Substitutions in a minibinder against a Planococcus DUF1033 family protein

The target was a DUF1033 family protein from Planococcus: MHEIFYTKGFEEPWWMLEGWEKDIRDQKSFDEFQEALAYFEERKKGMDQKFSSSKSKGQGAVAFWNEGDLAFCEECEENLQIYHGLLWTHNKKPINSF

The starting binder had 80 residues: GASRRKIVFPFIRNADEEIVGLEIELVREDGETYYNLYLYDEDGEAVRIRVYKSELEDEFGPMTPDEIADLAFELYYELQ

Here is the predicted structure of the unmutated complex.
Amino acid sequence: MHEIFYTKGFEEPWWMLEGWEKDIRDQKSFDEFQEALAYFEERKKGMDQKFSSSKSKGQGAVAFWNEGDLAFCEECEENLQIYHGLLWTHNKKPINSF
Amino acid sequence: GASRRKIVFPFIRNADEEIVGLEIELVREDGETYYNLYLYDEDGEAVRIRVYKSELEDEFGPMTPDEIADLAFELYYELQ
């Protein structure tokens, strides 16, 4: 099963730190690779228009941000850069290459 | 609590290279976020280099694990 997550948090989506699921804002599942690919590329295109900056890891993980869009992290006692992420998994593992 | 995630780079790319493996561990602990960069030689001995995420981001912006890996090699060989 293919899943595509939209995340918002203090880390890039490819880390998947323990508890990362709390950062999921949106998620969609697909049975077919081509359906997932079409959705991922369309979602990425929309986010490219919304954010000034991005970085990719492989073909299925992208971090998006606006420089200086910070939020206060109470645990850290500091302001941290907010990252929005798209993460594509297949059978619970990140898609790393096409 | 503490949160940790490792990405492993088992490199056998160049027979002349002293370092044959790399682990990048992102740690969030006690209000700090840092990378532990473990560089392994052929014998399995490791050198650890610690870099704070905010310091890297101040200088280079956010980095992918692949970019951090390239930096780890540069740091290791520049300190030789």

The site centred on target W14 and W15, with target E11 and E12 offering negative charge and target K55 and K57 positive charge. Binder strand residues R5, I7, I24, L26 and Y35 gathered around target W15, while binder P65, in the second helix, lay against both tryptophans. Below, any residue not marked as the target's is the binder's.

All structures and effects on binding were computed predictions, not measurements. Each design was made from, and compared with, the best so far, called the incumbent.

The first design combined M63D and D66Y. Loop residue M63 had grazed target E12 and W14, and D66, in the second helix, had no regular partner. Predicted binding was reduced. The variant could not be placed reliably on the target, leaving the cause open.

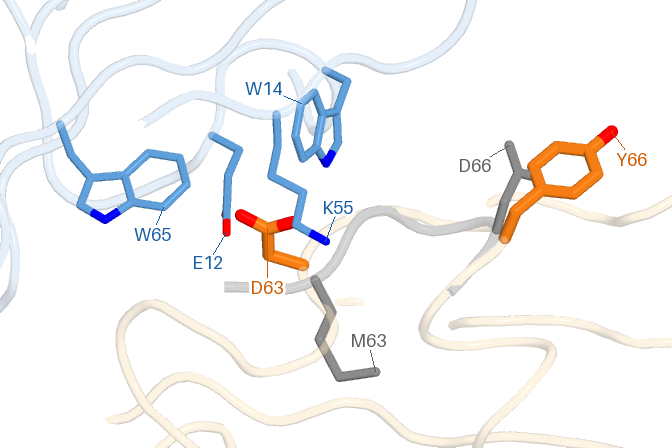
M63D and D66Y overlaid on the earlier pose, with old side chains gray, new ones orange, and target E12, W14, K55 and W65 blue. These views use one predicted model apiece and draw its polar contacts as dashes; some don't hold up in repeat predictions, and the text doesn't count them.

The next design paired M63D, at that lightly touching loop position, with Y77R, at a second-helix position outside the interface. Recognition of the target was expected to deteriorate. No dependable complex emerged, and although both designs shared M63D, neither tested it alone.

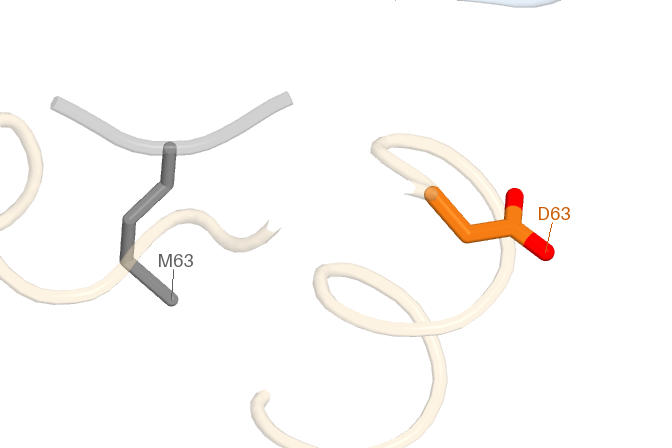
M63D overlaid on the earlier pose, with no target residue near enough to draw.

G21D and T64S came next. G21, in the second strand, had no lasting contact, while loop residue T64 rested on target W14 and K55. Modelled affinity was lower than the incumbent's. The binding geometry was uncertain, but losing threonine's methyl group or crowding the glycine position could have hurt.

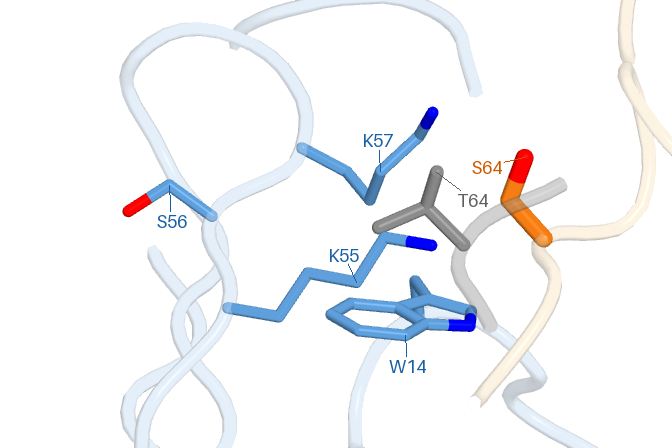
T64S with target W14, K55, S56 and K57.

R5E and P65N changed two interface residues. R5 had hydrogen-bonded to the backbone of target W15 and lain along target W15, M16 and L17, while P65 met target W14, W15 and K57. Computed binding fell, and no trustworthy pose remained. Reversing a charge near an acidic stretch of the target and replacing a rigid, nonpolar ring were both plausible costs.

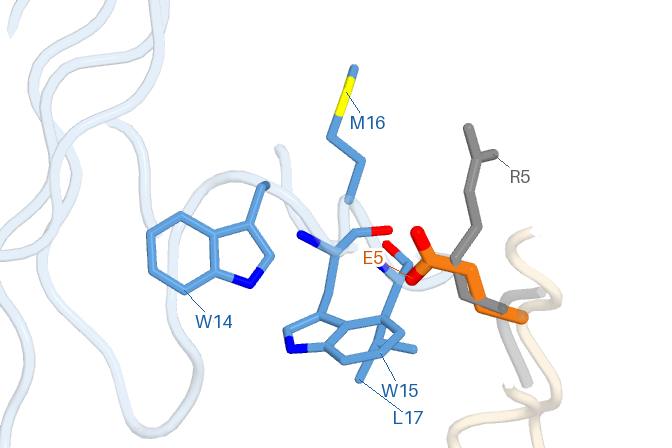
R5E overlaid on the earlier pose, beside target W14, W15, M16 and L17.

I49V trimmed a fourth-strand residue with no target partner, and K53D reversed a first-helix charge that had formed a salt bridge with target E12. With both made, recognition was predicted to worsen. The new contacts were unresolved, though aspartate might have repelled the glutamate that lysine had attracted.

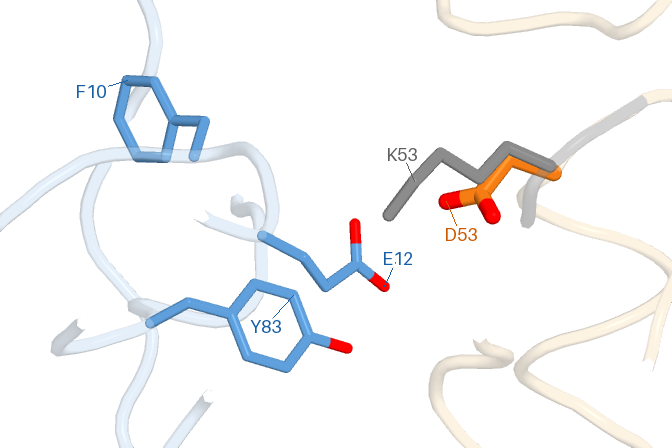
K53D overlaid on the earlier pose, beside target F10, E12 and Y83.

L26F was tried with E57V. L26 had nestled against target W15 and L17, and first-helix E57 had hydrogen-bonded to target Y83 while sitting near the like charge of target E12. Predicted affinity was lower, with no clear placement of the binder. Any relief from repulsion may have been outweighed by the bulkier ring or the missing hydrogen bond.

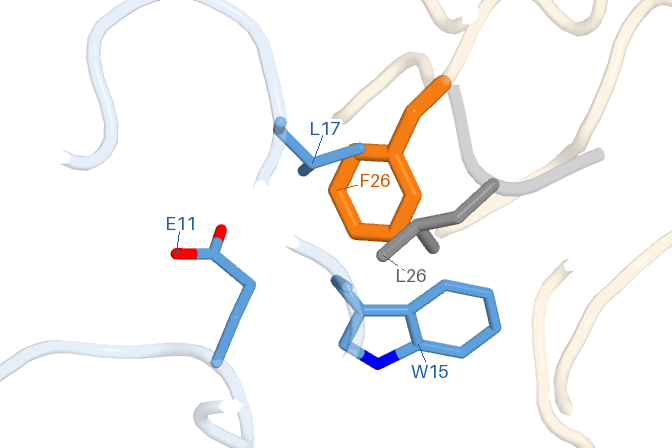
L26F with target E11, W15 and L17.

I7K was then combined with D66Y. I7, in the first strand, had leaned on target W15, whereas D66 had no steady contact. Predicted binding improved, and this design became the incumbent.

K7 hydrogen-bonded to the backbone of target W15 and M16, and Y66 lay against target F98. The pose shifted, letting G1, A2 and S3 form hydrogen bonds in the region of target E75 and E77, while P62 left target W65 and Y83 and T64 left target K55. Lysine's amine probably suited carbonyls exposed at the end of a target helix, but the credit could not be divided between the substitutions.

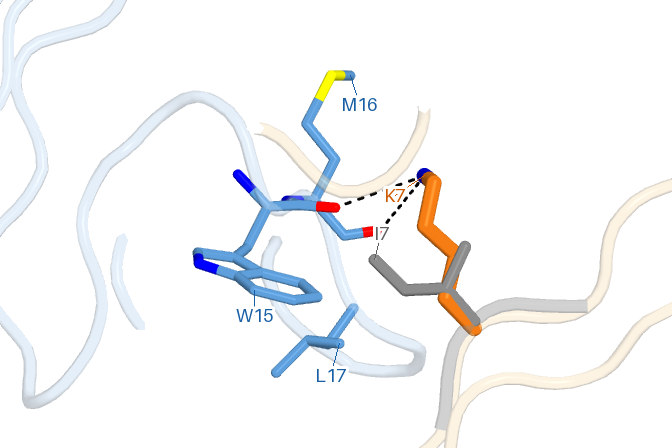
I7K with target W15, M16 and L17, the old binder overlaid on the new pose.

On that background came E55D and M63D. First-helix E55 had no target partner, and M63 now brushed target W14, W15 and K57. Recognition was expected to deteriorate sharply. There was no reliable complex to explain why, although aspartate generally supports a helix less well than glutamate.

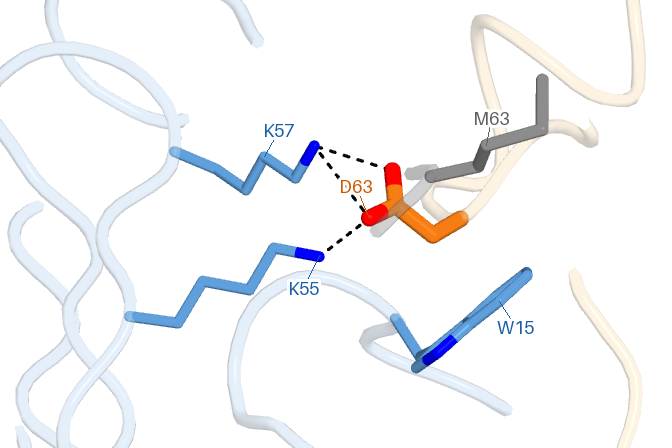
M63D with target W15, K55 and K57.

R48E and P62A followed. Fourth-strand R48 made no lasting contact, while loop residue P62 touched target K55 and hydrogen-bonded through its backbone to target K57. Modelled affinity was higher, and both substitutions were kept. A62 preserved those contacts, E48 made none, and the salt bridge from K53 to target E12 disappeared, so the contacts did not explain the gain.

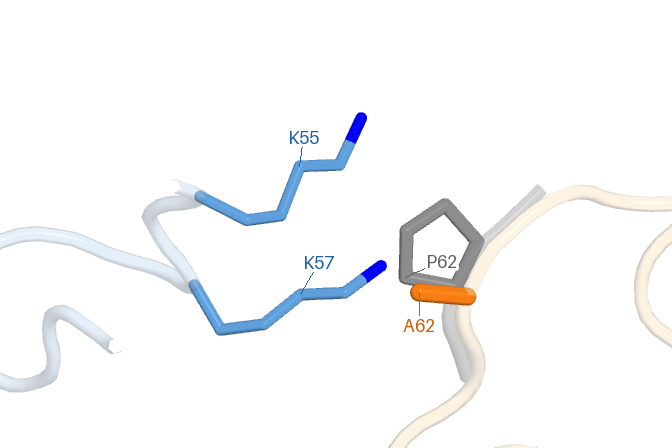
P62A with target K55 and K57.

G31R and T64E altered two loops. G31 had skimmed target E78, and T64 had sat against target W14, K57 and F98. Computed binding was reduced. R31 still only skimmed target E78. E64 kept target W14 and K57, but neither it nor Y66 reached target F98, and S3 came away from target C76. A compact threonine may have fitted this aromatic patch better than a long, charged side chain.

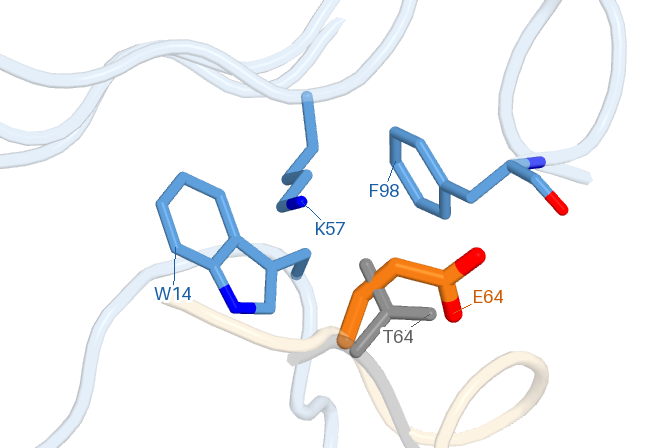
T64E with target W14, K57 and F98.

V8K changed a first-strand residue that grazed target E18, and Y66V replaced the ring resting on target F98. Recognition was predicted to continue about unaltered, so the incumbent stayed. K8 found no partner and S3 lost target C76, but V66 still met target F98, suggesting that this contact did not require an aromatic ring.

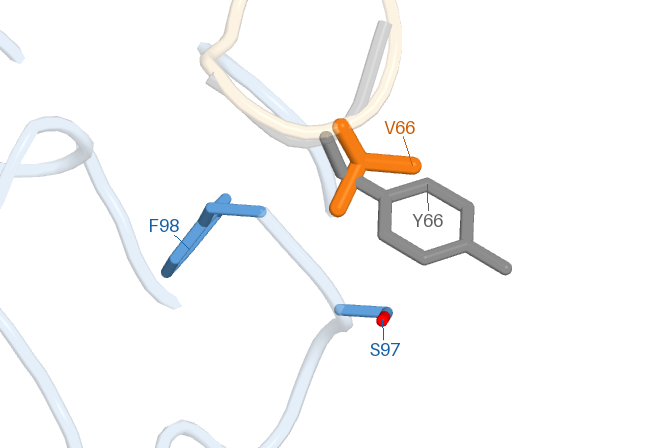
Y66V with target S97 and F98.

L26T and Y35W changed residues on the second and third strands, both of which had pressed against target W15. Predicted affinity was far lower, and the binder had no well-defined position. A smaller, more polar residue together with a larger ring probably spoiled the surface that received the target tryptophan.

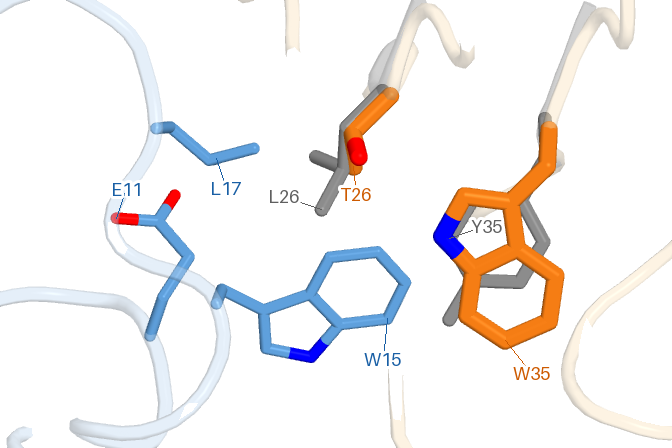
L26T and Y35W with target E11, W15 and L17.

L56V was paired with M63D. First-helix L56 had no regular target contact, and M63 lightly touched target W14, W15 and K57. Modelled binding improved, making this the incumbent.

V56 stayed out of contact, but D63 formed salt bridges with target K55 and K57 and a backbone hydrogen bond to target W14. A62 and E67 gave up their bonds to target K57. An acid suited the two lysines, yet M63D had appeared in three losing designs. Its value may have depended on the surrounding residues, such as A62 or V56, or its earlier companions may have masked it.

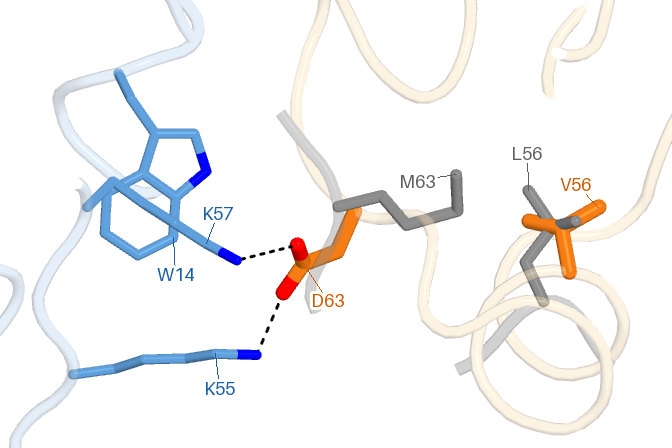
M63D and L56V with target W14, K55 and K57.

The next design combined N14D, in a loop without target contacts, with the reversions D63M and Y66D. D63 had bridged target K55 and K57, and Y66 had covered target S97 and F98. Recognition was expected to deteriorate greatly. D14 made no contact, and M63 kept the backbone bond to target W14 without the salt bridges. D66 paired with target K57 and A62 bonded to target K55, but S3, K7 and L26 lost contacts with target C76, M16 and W15, respectively. An acid at 66 apparently could not stand in for D63 and Y66 together.

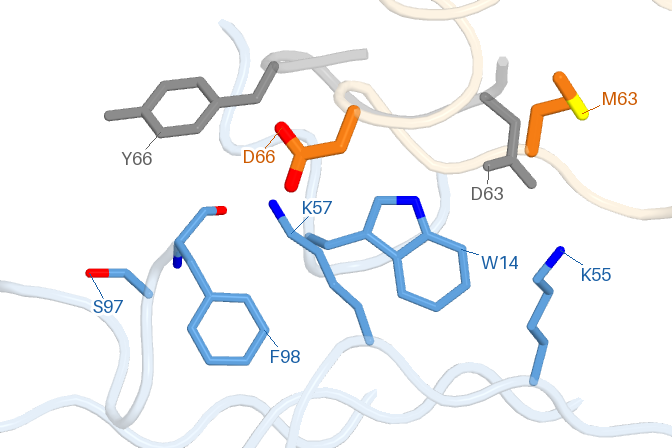
D63M and Y66D with target W14, K55, K57, S97 and F98.

K7R and I24R put arginines on the first two strands. K7 had bonded to the backbone of target W15 and M16, and I24 had just reached target W15. Computed affinity was far lower. No pose was dependable, but two bulky positive groups may have crowded the tryptophan or repelled each other.

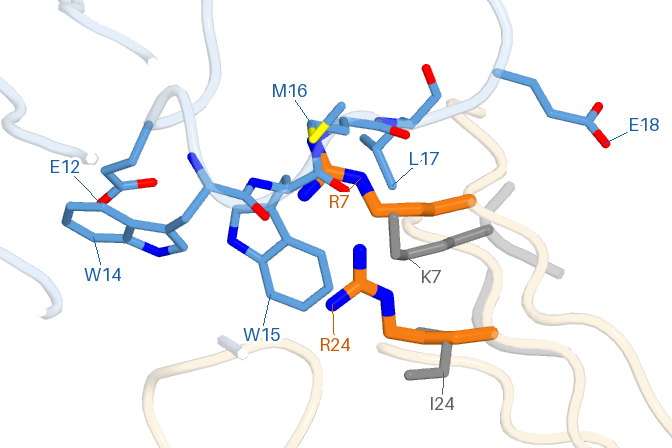
K7R and I24R overlaid on the earlier pose, beside target E12 and W14 through E18.

L26K and Y35P replaced the leucine touching target W15 and L17 and the tyrosine touching target W15. Predicted binding dropped steeply, leaving no credible complex. Lysine probably brought charge into a nonpolar contact, while proline removed the aromatic ring and could have disrupted the strand's hydrogen bonding.

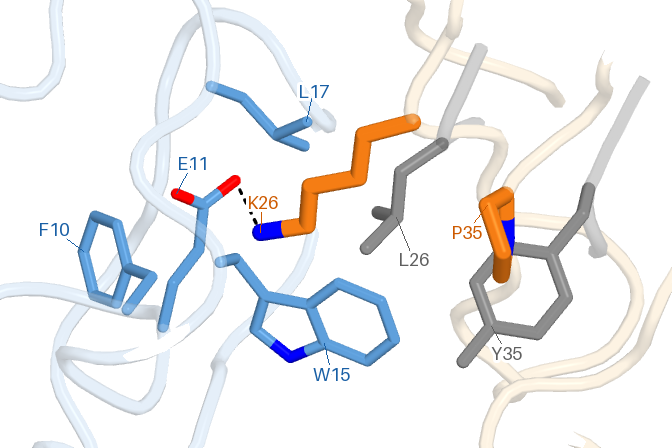
L26K and Y35P with target F10, E11, W15 and L17.

E18D, V47T and Y77R changed a loop, the fourth strand and the second helix, all at positions without steady target contacts. Recognition was predicted to improve, and all three were kept. The new residues did not engage the target either, so the contacts offered no explanation, though an indirect effect on the fold was possible.

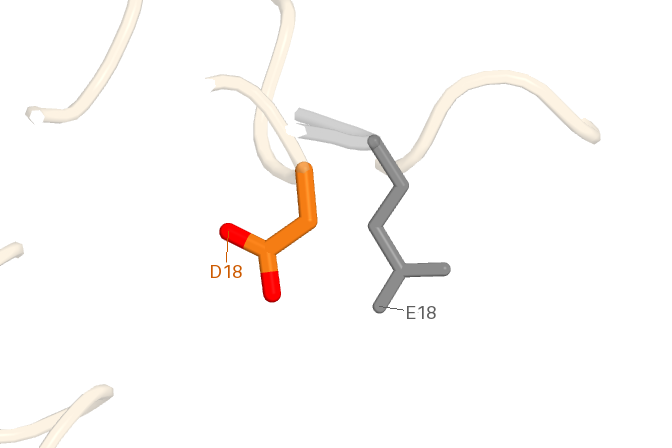
Binder E18D, with no target residue near enough to draw.

That design was the best overall, with far better predicted binding than the start and a confidently modelled interface. It carried I7K, E18D, V47T, R48E, L56V, P62A, M63D, D66Y and Y77R.

Its sequence was: GASRRKKVFPFIRNADEDIVGLEIELVREDGETYYNLYLYDEDGEATEIRVYKSEVEDEFGADTPYEIADLAFELYRELQ

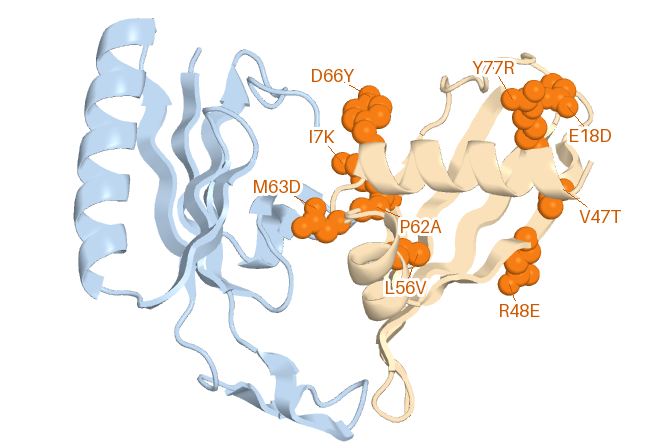
The final complex, with the target pale blue, the binder pale orange and side chains that differ from the start as orange spheres.

Taken together, the predictions favored a nonpolar surface around target W14, W15 and L17, supplied by L26, Y35, T64, P65 and I68. They favored lysine at 7 to reach the target backbone and, in the later background, aspartate at 63 to meet target K55 and K57. Position 66 accepted tyrosine or valine against target F98. Around this core, R5 paired with target E11 and D23, R28 paired with target E11, and the backbones of A2 and K6 bonded to those of target E75 and E18.

The predictions disfavored designs that reshaped positions 26 and 35, replaced T64 or P65, made position 5 or 53 acidic, put arginines at both 7 and 24, or reverted 63 and 66 together. Because every design changed at least two residues, these preferences applied more firmly to the combinations than to any single substitution.